Editing a minibinder against a FlgN family protein

The target is a FlgN family protein from Synergistales.

Target sequence: MSAERLIKSTLSLIEEIEATVECLVSQREALTSGRLSDIQGLLQNVRHVAVRAQEAERDRHLKAVALAQQLRCDPSAQAIASHLPEDEAASLTSVVKRLDIVVRKLRSELEIYGRLLEESCTLGELLISRWREIGNGFGGPRGGFEVRG

Starting binder: MSEEEIAKLFRKLRRLQRELARGGYDDPEIKEEIHEVRIEIYEAAKKEGLVEIALESFEEINDEFVEEAELQEALLEWLDKSPVWEEIRRRRR

Structure prediction before any mutation:
Amino acid sequence: MSAERLIKSTLSLIEEIEATVECLVSQREALTSGRLSDIQGLLQNVRHVAVRAQEAERDRHLKAVALAQQLRCDPSAQAIASHLPEDEAASLTSVVKRLDIVVRKLRSELEIYGRLLEESCTLGELLISRWREIGNGFGGPRGGFEVRG
Amino acid sequence: MSEEEIAKLFRKLRRLQRELARGGYDDPEIKEEIHEVRIEIYEAAKKEGLVEIALESFEEINDEFVEEAELQEALLEWLDKSPVWEEIRRRRR
């Protein structure tokens, strides 16, 4: 295993995380602008890029473990860099700094997205519950009311 | 908005659902149109005080938000357990 393979897999993960962040930002903008018609298509995009990001992290981790075994060190970027020639260590450290930035941004965007969804779901559940109480209080046929194609 | 307008929206929804079925339930553009029509039905029904129609349409829209929330929770959980995040968290010490 070489440091080049780990560096390349780390760059690939950065790209997939950046793509995931872009999708989450687009989803957030659709939600806050009231463009609910866009949400289903954006949800499919988030699913696709998230799968690629998960696969890229698994690949990066496997390469980190393999290189750490060869170097007889812990599979962390810091430990691996301390066992590499100076030029390779500098390259790995540089890429890992970029990775840190995009991973922190991904986490921040997931937290923002989650708060917006939680608020929307909570309000929806309260409205559904409240409306059903009013409907039951009036009696008569209610549930099962349906207009089908 | 009148009951005629809502009835037109339901006819459009029914047409779109038939088109989606003919395509094997995979066409994302038709899915988006269905979602938009459900929002229109919800807003129109709510404005007209048609409680049962509004509740049904809103419940269908709300189920999509629940799916999104489940996805977001799964992604955050995955990230928090990932090796890359574990390293970042430890470096704060």
């Amino acid at each position: 295993m070489s440091a080049e393979r780990l560096i390349k897999s780390t760059l690939s993960l950065i790209e997939e995380i950046e793509a995931t962040v872009e999708c989450l930002v687009s989803q957030r903008e659709a939600l806050t602008s009231g463009r609910l018609s866009d949400i289903q298509g954006l949800l499919q995009n988030v699913r696709h890029v998230a799968v690629r990001a998960q696969e890229a992290e698994r690949d990066r981790h496997l390469k980190a473990v393999a290189l750490a075994q060869q170097l007889r060190c812990d599979p962390s970027a810091q430990a691996i860099a301390s066992h590499l020639p100076e030029d390779e260590a500098a390259s790995l450290t540089s890429v890992v700094k970029r990775l840190d930035i995009v991973v922190r941004k991904l986490r921040s965007e997931l937290e923002i997205y989650g708060r917006l969804l939680e608020e929307s779901c909570t309000l929806g559940e309260l409205l559904i519950s409240r409306w059903r109480e009013i409907g039951n209080g009036f009696g008569g046929p209610r549930g099962g009311f349906e207009v089908r194609g | 908005m009148s009951e005629e307008e809502i009835a037109k929206l339901f006819r459009k929804l029914r047409r779109l659902q038939r088109e989606l079925a003919r395509g094997g339930y995979d066409d994302p553009e038709i899915k988006e149109e269905i979602h938009e029509v459900r929002i229109e039905i919800y807003e129109a029904a709510k404005k007209e005080g048609l409680v049962e129609i509004a509740l049904e349409s809103f419940e269908e829209i709300n189920d999509e938000f629940v799916e999104e929330a489940e996805l977001q929770e799964a992604l955050l959980e995955w990230l928090d357990k990932s090796p890359v995040w574990e390293e970042i968290r430890r470096r704060r010490r």

All complexes described here are models, and the binding outcomes are predicted from them rather than measured.

Round 1 tries L55T+E56Q+A69G+L79P. In the starting binder, L55 rests on target I128, W131 and R132, E56 lies near the like-charged target E146, A69 touches target L117, and L79 meets target L106 and R107. The edits are expected to reduce affinity greatly. No reliable pose emerges. Glycine and proline may destabilize the binder's third helix, though no single edit can be blamed.

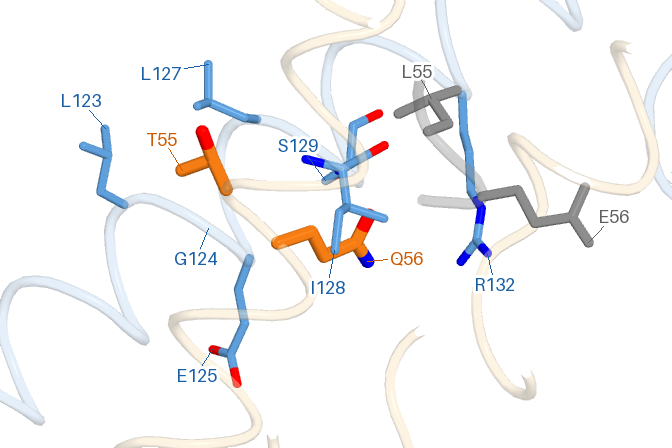
L55T+E56Q overlaid on the earlier pose near target I128 and R132, with old side chains gray, new ones orange and target residues blue. In every panel, a dashed line is a polar contact in that particular model; a bond that most other predictions lack is treated as absent in the text.

Round 2 tests K31D+E32K+L79E+E87K. Binder K31 touches target Q40, E32 grazes the same region, L79 meets target L106 and R107, and E87 hydrogen-bonds to the target's A77 backbone. This variant underperforms badly in silico. Its placement is uncertain; putting a charge against target L106 is one possible cost.

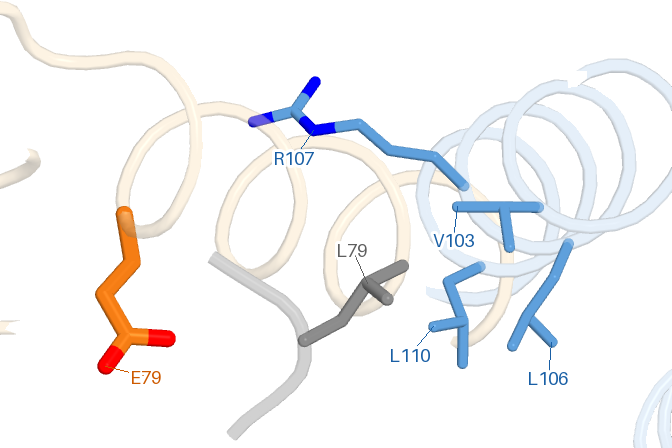
L79E overlaid on the earlier pose, beside target L106 and R107.

Round 3 makes Y25M+K31T+E67M+L71Q. Binder Y25 has no stable contact, K31 touches target Q40, E67 brushes target R47, and L71 lies against target L43, V46 and R47. The set is expected to enhance affinity and becomes the running best. T31 now meets target N45, Q71 only grazes N45 and R47, and neither methionine engages steadily. These contacts do not explain the gain.

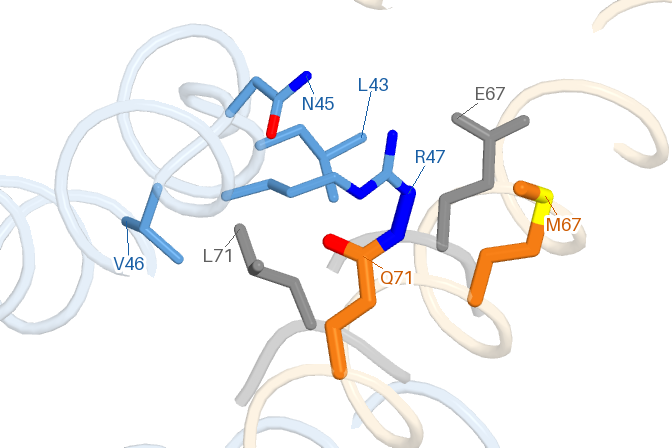
L71Q+E67M with target L43, N45, V46 and R47.

Round 4 applies H35R+I39L+W78N+P83T. Binder H35 touches target L43, I39 skims the region around target L36, W78 covers target Q54 and E57, and P83 meets target E57 and H61. A large reduction in affinity is expected. The model finds no dependable pose, perhaps partly because asparagine cannot replace tryptophan's broad surface.

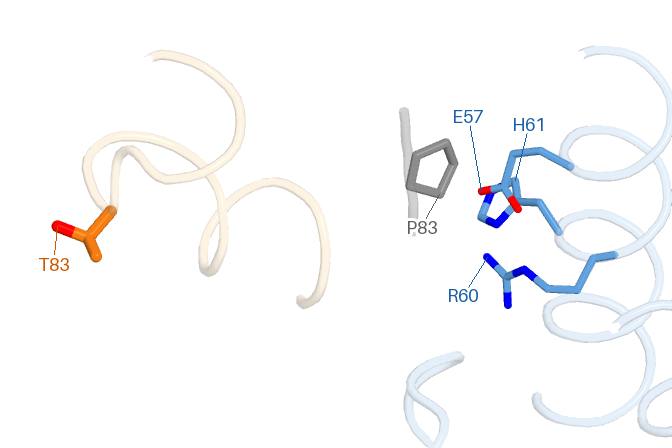
P83T overlaid on the earlier pose, near target E57, R60 and H61.

Round 5 pairs R22K+F65R. Binder R22 has no lasting contact, while F65 sits on target I39 and L43. The pair outperforms the running best in silico and replaces it. R65 keeps those neighbors, reaches target Q40 and C121, and hydrogen-bonds to target S120 and the I39 backbone; binder D26 also meets target H48. Arginine's long stem and polar tip plausibly suit this mixed surface, although the edit is not tested alone.

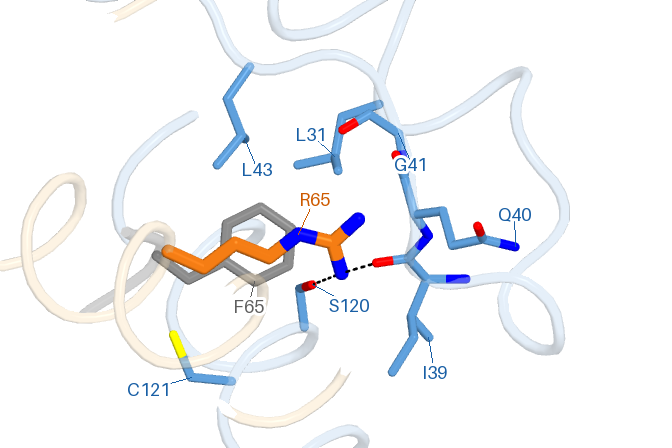
F65R among target I39, Q40, L43, S120 and C121.

Round 6 introduces I39D+E43F. Binder I39 just brushes target Q40, and E43 has no stable partner. The variant underperforms in silico. Neither new side chain engages steadily, but the binder shifts, and its D26, L55 and N62 lose contact with target H48, W131 and G124, respectively. The cost therefore seems indirect.

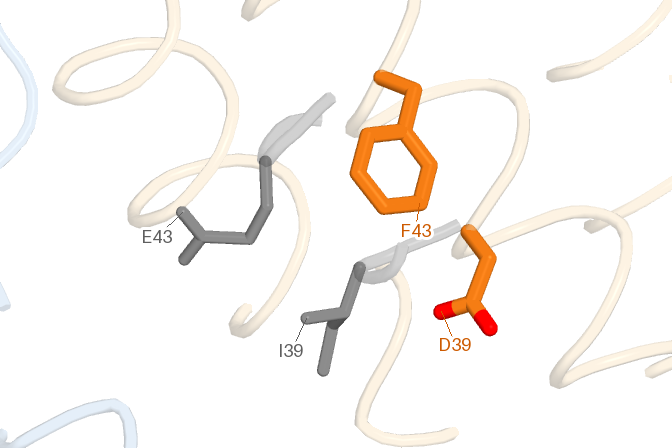
I39D+E43F with the old binder overlaid on the new pose and no target residue close enough to draw.

Round 7 tries I39D+E43F+L75I on the same running best. Alongside the two largely unengaged positions, this changes binder L75, which touches target A50, Q54 and L110. The trio is expected to reduce affinity. I75 keeps A50 and L110 but not Q54. The pose moves, bringing binder I41 and Y42 onto target W131 and I134 while other contacts break, a trade that apparently does not pay.

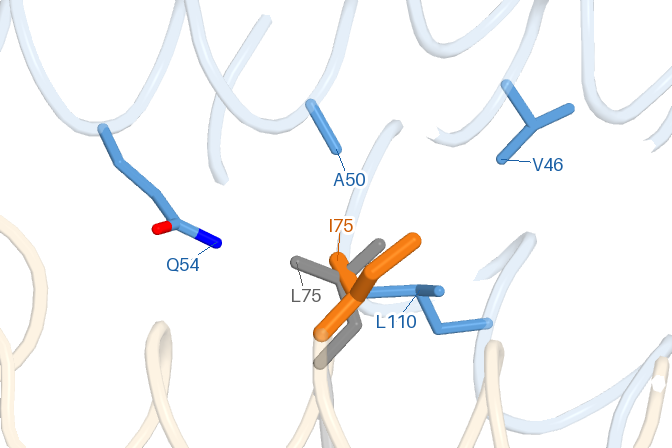
L75I with target V46, A50, Q54 and L110.

Round 8 tests E43F alone, at a binder position without steady target contact. It underperforms severely in silico. No convincing pose forms, and the contacts explain neither this nor the milder loss when I39D is present.

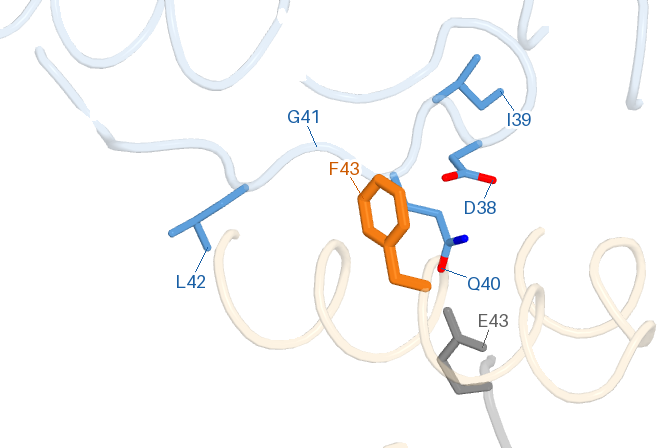
E43F overlaid on the earlier pose, near target I39, Q40 and G41.

Round 9 makes R65H, replacing the binder arginine that hydrogen-bonds to target S120 and the I39 backbone. This edit is expected to reduce affinity sharply. The binder's placement becomes unreliable. Histidine may offer neither arginine's reach nor the hydrophobic surface of the original phenylalanine.

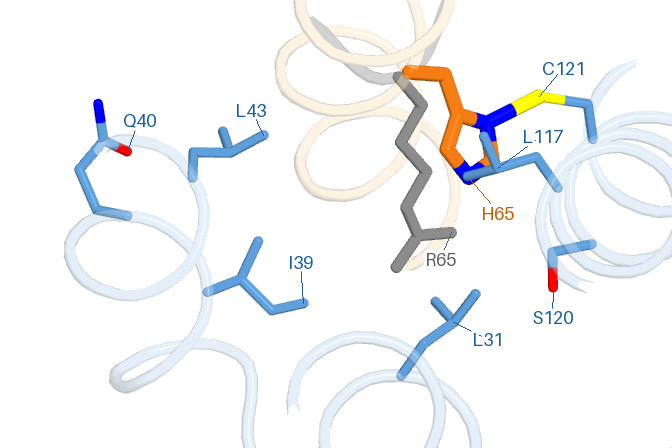
R65H with target I39, Q40, L43 and S120.

Round 10 combines R38N+F58M+E59K. Binder R38 has no steady partner, F58 touches target I39, G124, L127, I128 and W131, and E59 meets target I128 and forms a salt bridge with R132. The combination is expected to enhance affinity greatly and becomes the running best. In a shifted pose, N38 hydrogen-bonds to target W131 and the L127 backbone, and M58 lies on target L127, I128 and W131. Binder L13 and I34 reach target L127, and M25 reaches target E119. The salt bridge and some other contacts disappear. A closer fit along this target helix probably outweighs them, but the credit cannot be divided.

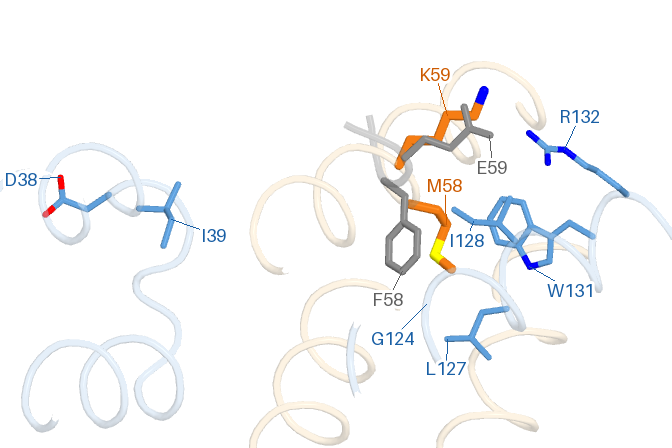
F58M+E59K with target L127, I128, W131 and R132.

Round 11 tests A69I+L75K+V84I+E87R. Binder A69 grazes target L117 and C121, L75 touches target A50 and L110, V84 meets target E57, L99 and V103, and E87 bonds to the target's A77 backbone. The set falls far behind in silico. No pose is trustworthy; burying lysine against hydrophobic residues is one plausible cause.

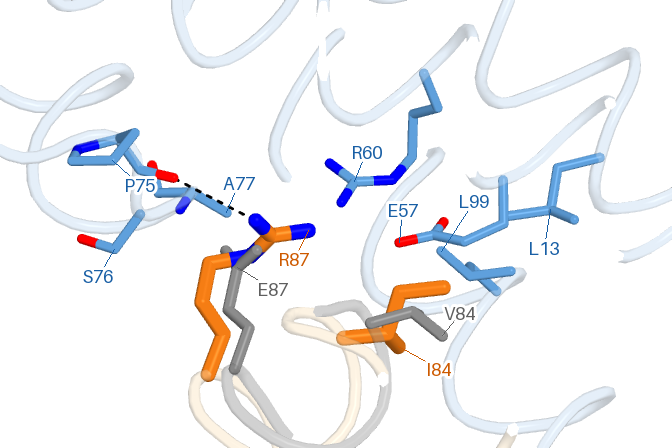
V84I+E87R with target E57, S76, A77 and L99.

Round 12 pairs M25R+I88Q. Binder M25 now rests on target L116, E119 and S120, and I88 on target D100 and V103. Affinity is expected to drop steeply. The complex is unresolved, possibly because both edits replace hydrophobic contact surfaces with polar groups.

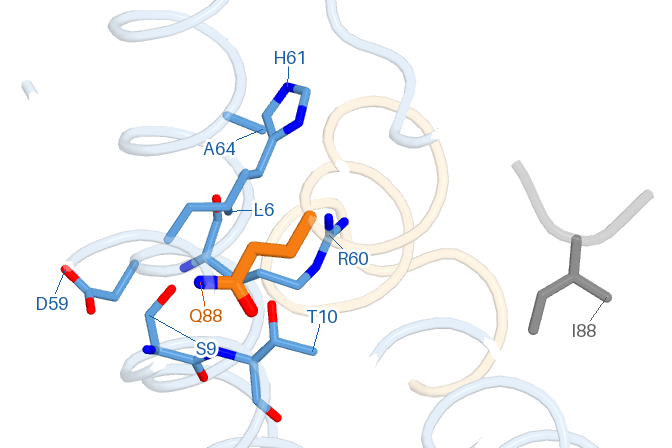
I88Q overlaid on the earlier pose, with target D59, R60 and H61.

Round 13 tries I34F, where the binder's isoleucine touches target L123 and L127. It underperforms by a wide margin in silico. F34 retains only L127, the pose shifts, binder N38 loses its backbone-mediated hydrogen bonds, and M25 leaves target E119. The ring is probably too bulky, pushing neighboring contacts out of alignment.

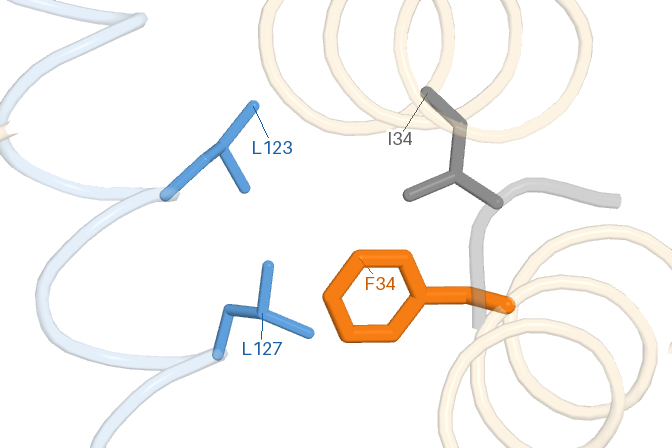
I34F beside target L123 and L127.

Round 14 applies R14P+Y42M+L55F+I88W. Binder R14 touches target L36, Y42 covers target W131 and I134, L55 also meets W131, and I88 lies on target D100 and V103. These edits are expected to reduce affinity substantially. The model cannot settle on a pose. A proline within a helix and larger rings at the interface could each contribute.

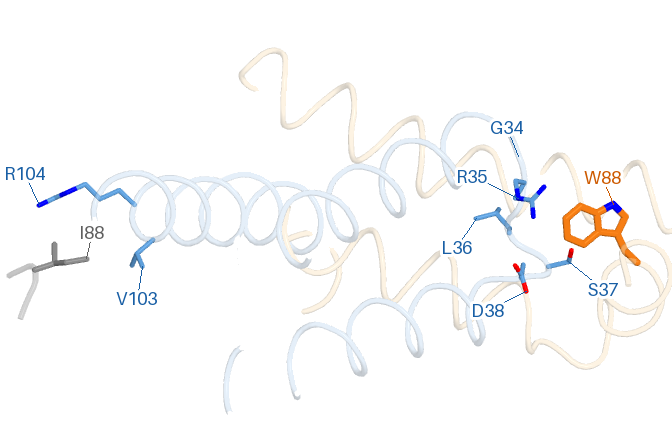
I88W overlaid on the earlier pose, near target V103 and R104.

Round 15 makes Q72M. The binder's glutamine lies against target Y113, G114 and L117. The edit performs about equally in silico, so the running best stays. M72 touches target L24 and G114, while binder L75 loses target A50. The gained and lost packing may simply cancel.

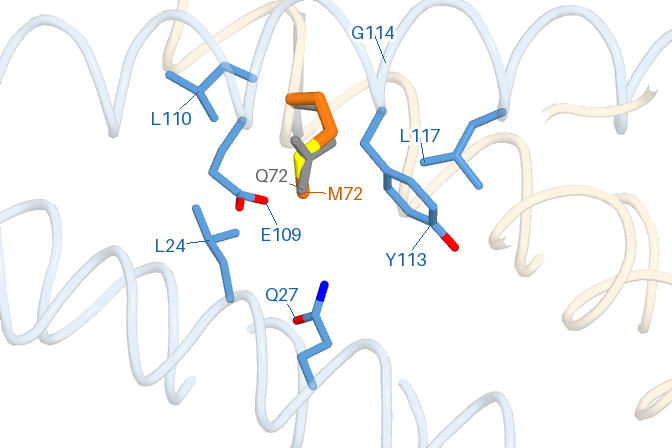
Q72M among target L24, Y113, G114 and L117.

Round 16 combines Y42K+E64Q+L79K+W85A. Binder Y42 covers target W131 and I134, E64 touches target I39, L79 meets target L106 and R107, and W85 rests on target V103 and R107. The variant underperforms heavily in silico. It has no credible pose, plausibly because it removes aromatic packing and puts lysine beside target R107.

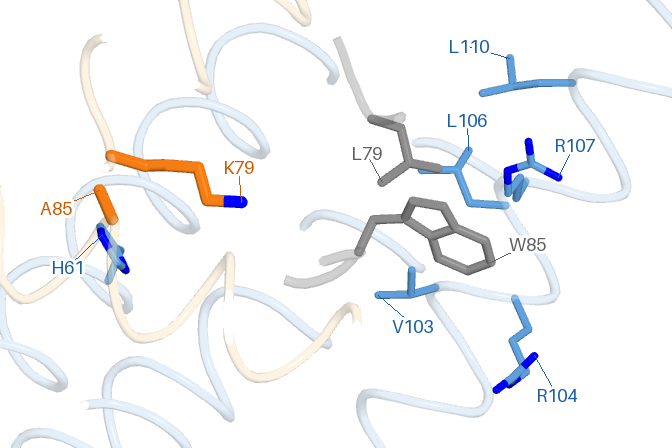
L79K+W85A overlaid on the earlier pose, with target V103, L106 and R107.

Round 17 tests E68L. The binder's glutamate touches target L31, I39 and L117 and hydrogen-bonds to Y113. The edit is expected to enhance affinity and joins the running best. L68 nestles against target Q27, I39, L43 and L117, and binder Q72 gains a hydrogen bond to the target's L110 backbone. This mostly hydrophobic site likely prefers leucine to a buried charge, even without the Y113 bond.

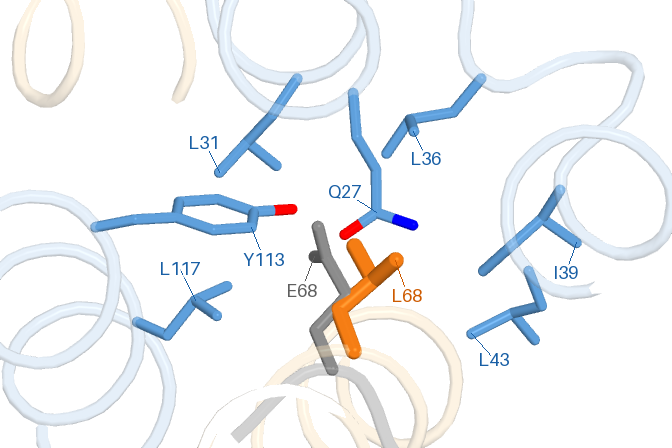
E68L among target Q27, I39, L43, Y113 and L117.

Round 18 tries N62L, changing a binder asparagine that touches target G124. It outperforms the running best in silico and is kept. L62 spreads across target C121, G124, E125 and I128. Glycine leaves room on the target helix that leucine plausibly fills. Binder K59 also ceases to sit near the like-charged target R132, while binder E43 loses target P141.

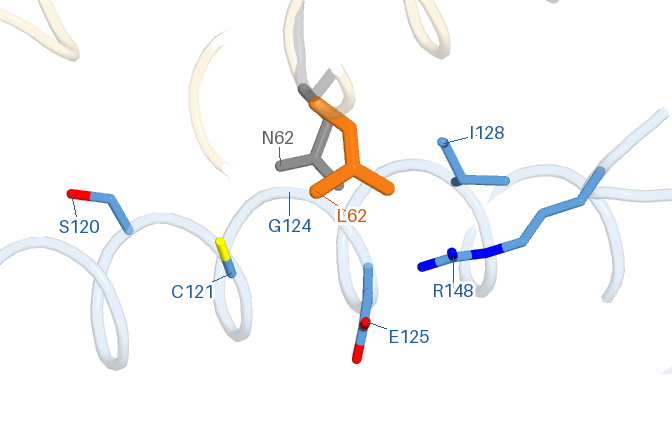
N62L with target C121, G124, E125 and I128.

The best design overall carries R22K+Y25M+K31T+R38N+F58M+E59K+N62L+F65R+E67M+E68L+L71Q. It has a confidently modeled interface and far outperforms the starting binder in silico.

Final binder: MSEEEIAKLFRKLRRLQRELAKGGMDDPEITEEIHEVNIEIYEAAKKEGLVEIALESMKEILDERVMLAEQQEALLEWLDKSPVWEEIRRRRR

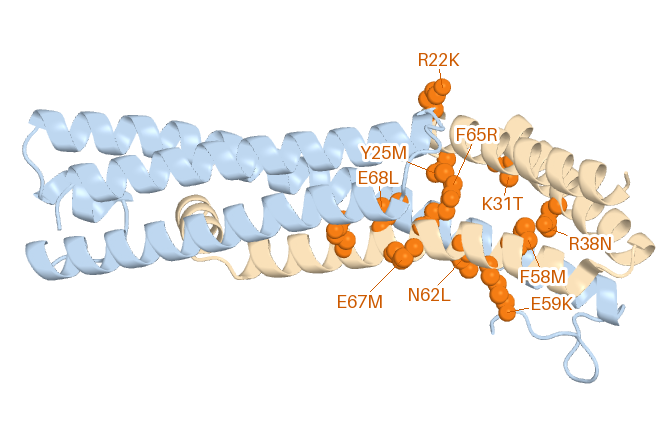
The whole final complex, with the target pale blue, the binder pale orange and side chains that differ from the start as orange spheres.

The predictions favor hydrophobic side chains of moderate size along the target helix from L116 to W131. The best single-edit evidence supports leucine at binder 62, over target G124; leucine at 68, between target I39, L43 and L117; and isoleucine rather than phenylalanine at 34. Binder N38, Y42, L55 and M58 surround target W131, with N38 supplying hydrogen bonds, though their separate contributions are untested. At binder 65, arginine is favored over histidine, although it touches only target L31 in the final model. Binder 72 accepts glutamine or methionine.

Farther along, the models keep hydrophobic binder L75, L79, V84, W85 and I88 over the target surface formed by A50, L99, V103, L106 and L110, with W78 beside target Q54 and E57. Binder D80 and R91 form salt bridges with target R107 and D100. The predictions disfavor phenylalanine at binder 43 and, less certainly because those edits come in groups, charges at 75 or 79, removal of either tryptophan at 78 or 85, and proline within the helices.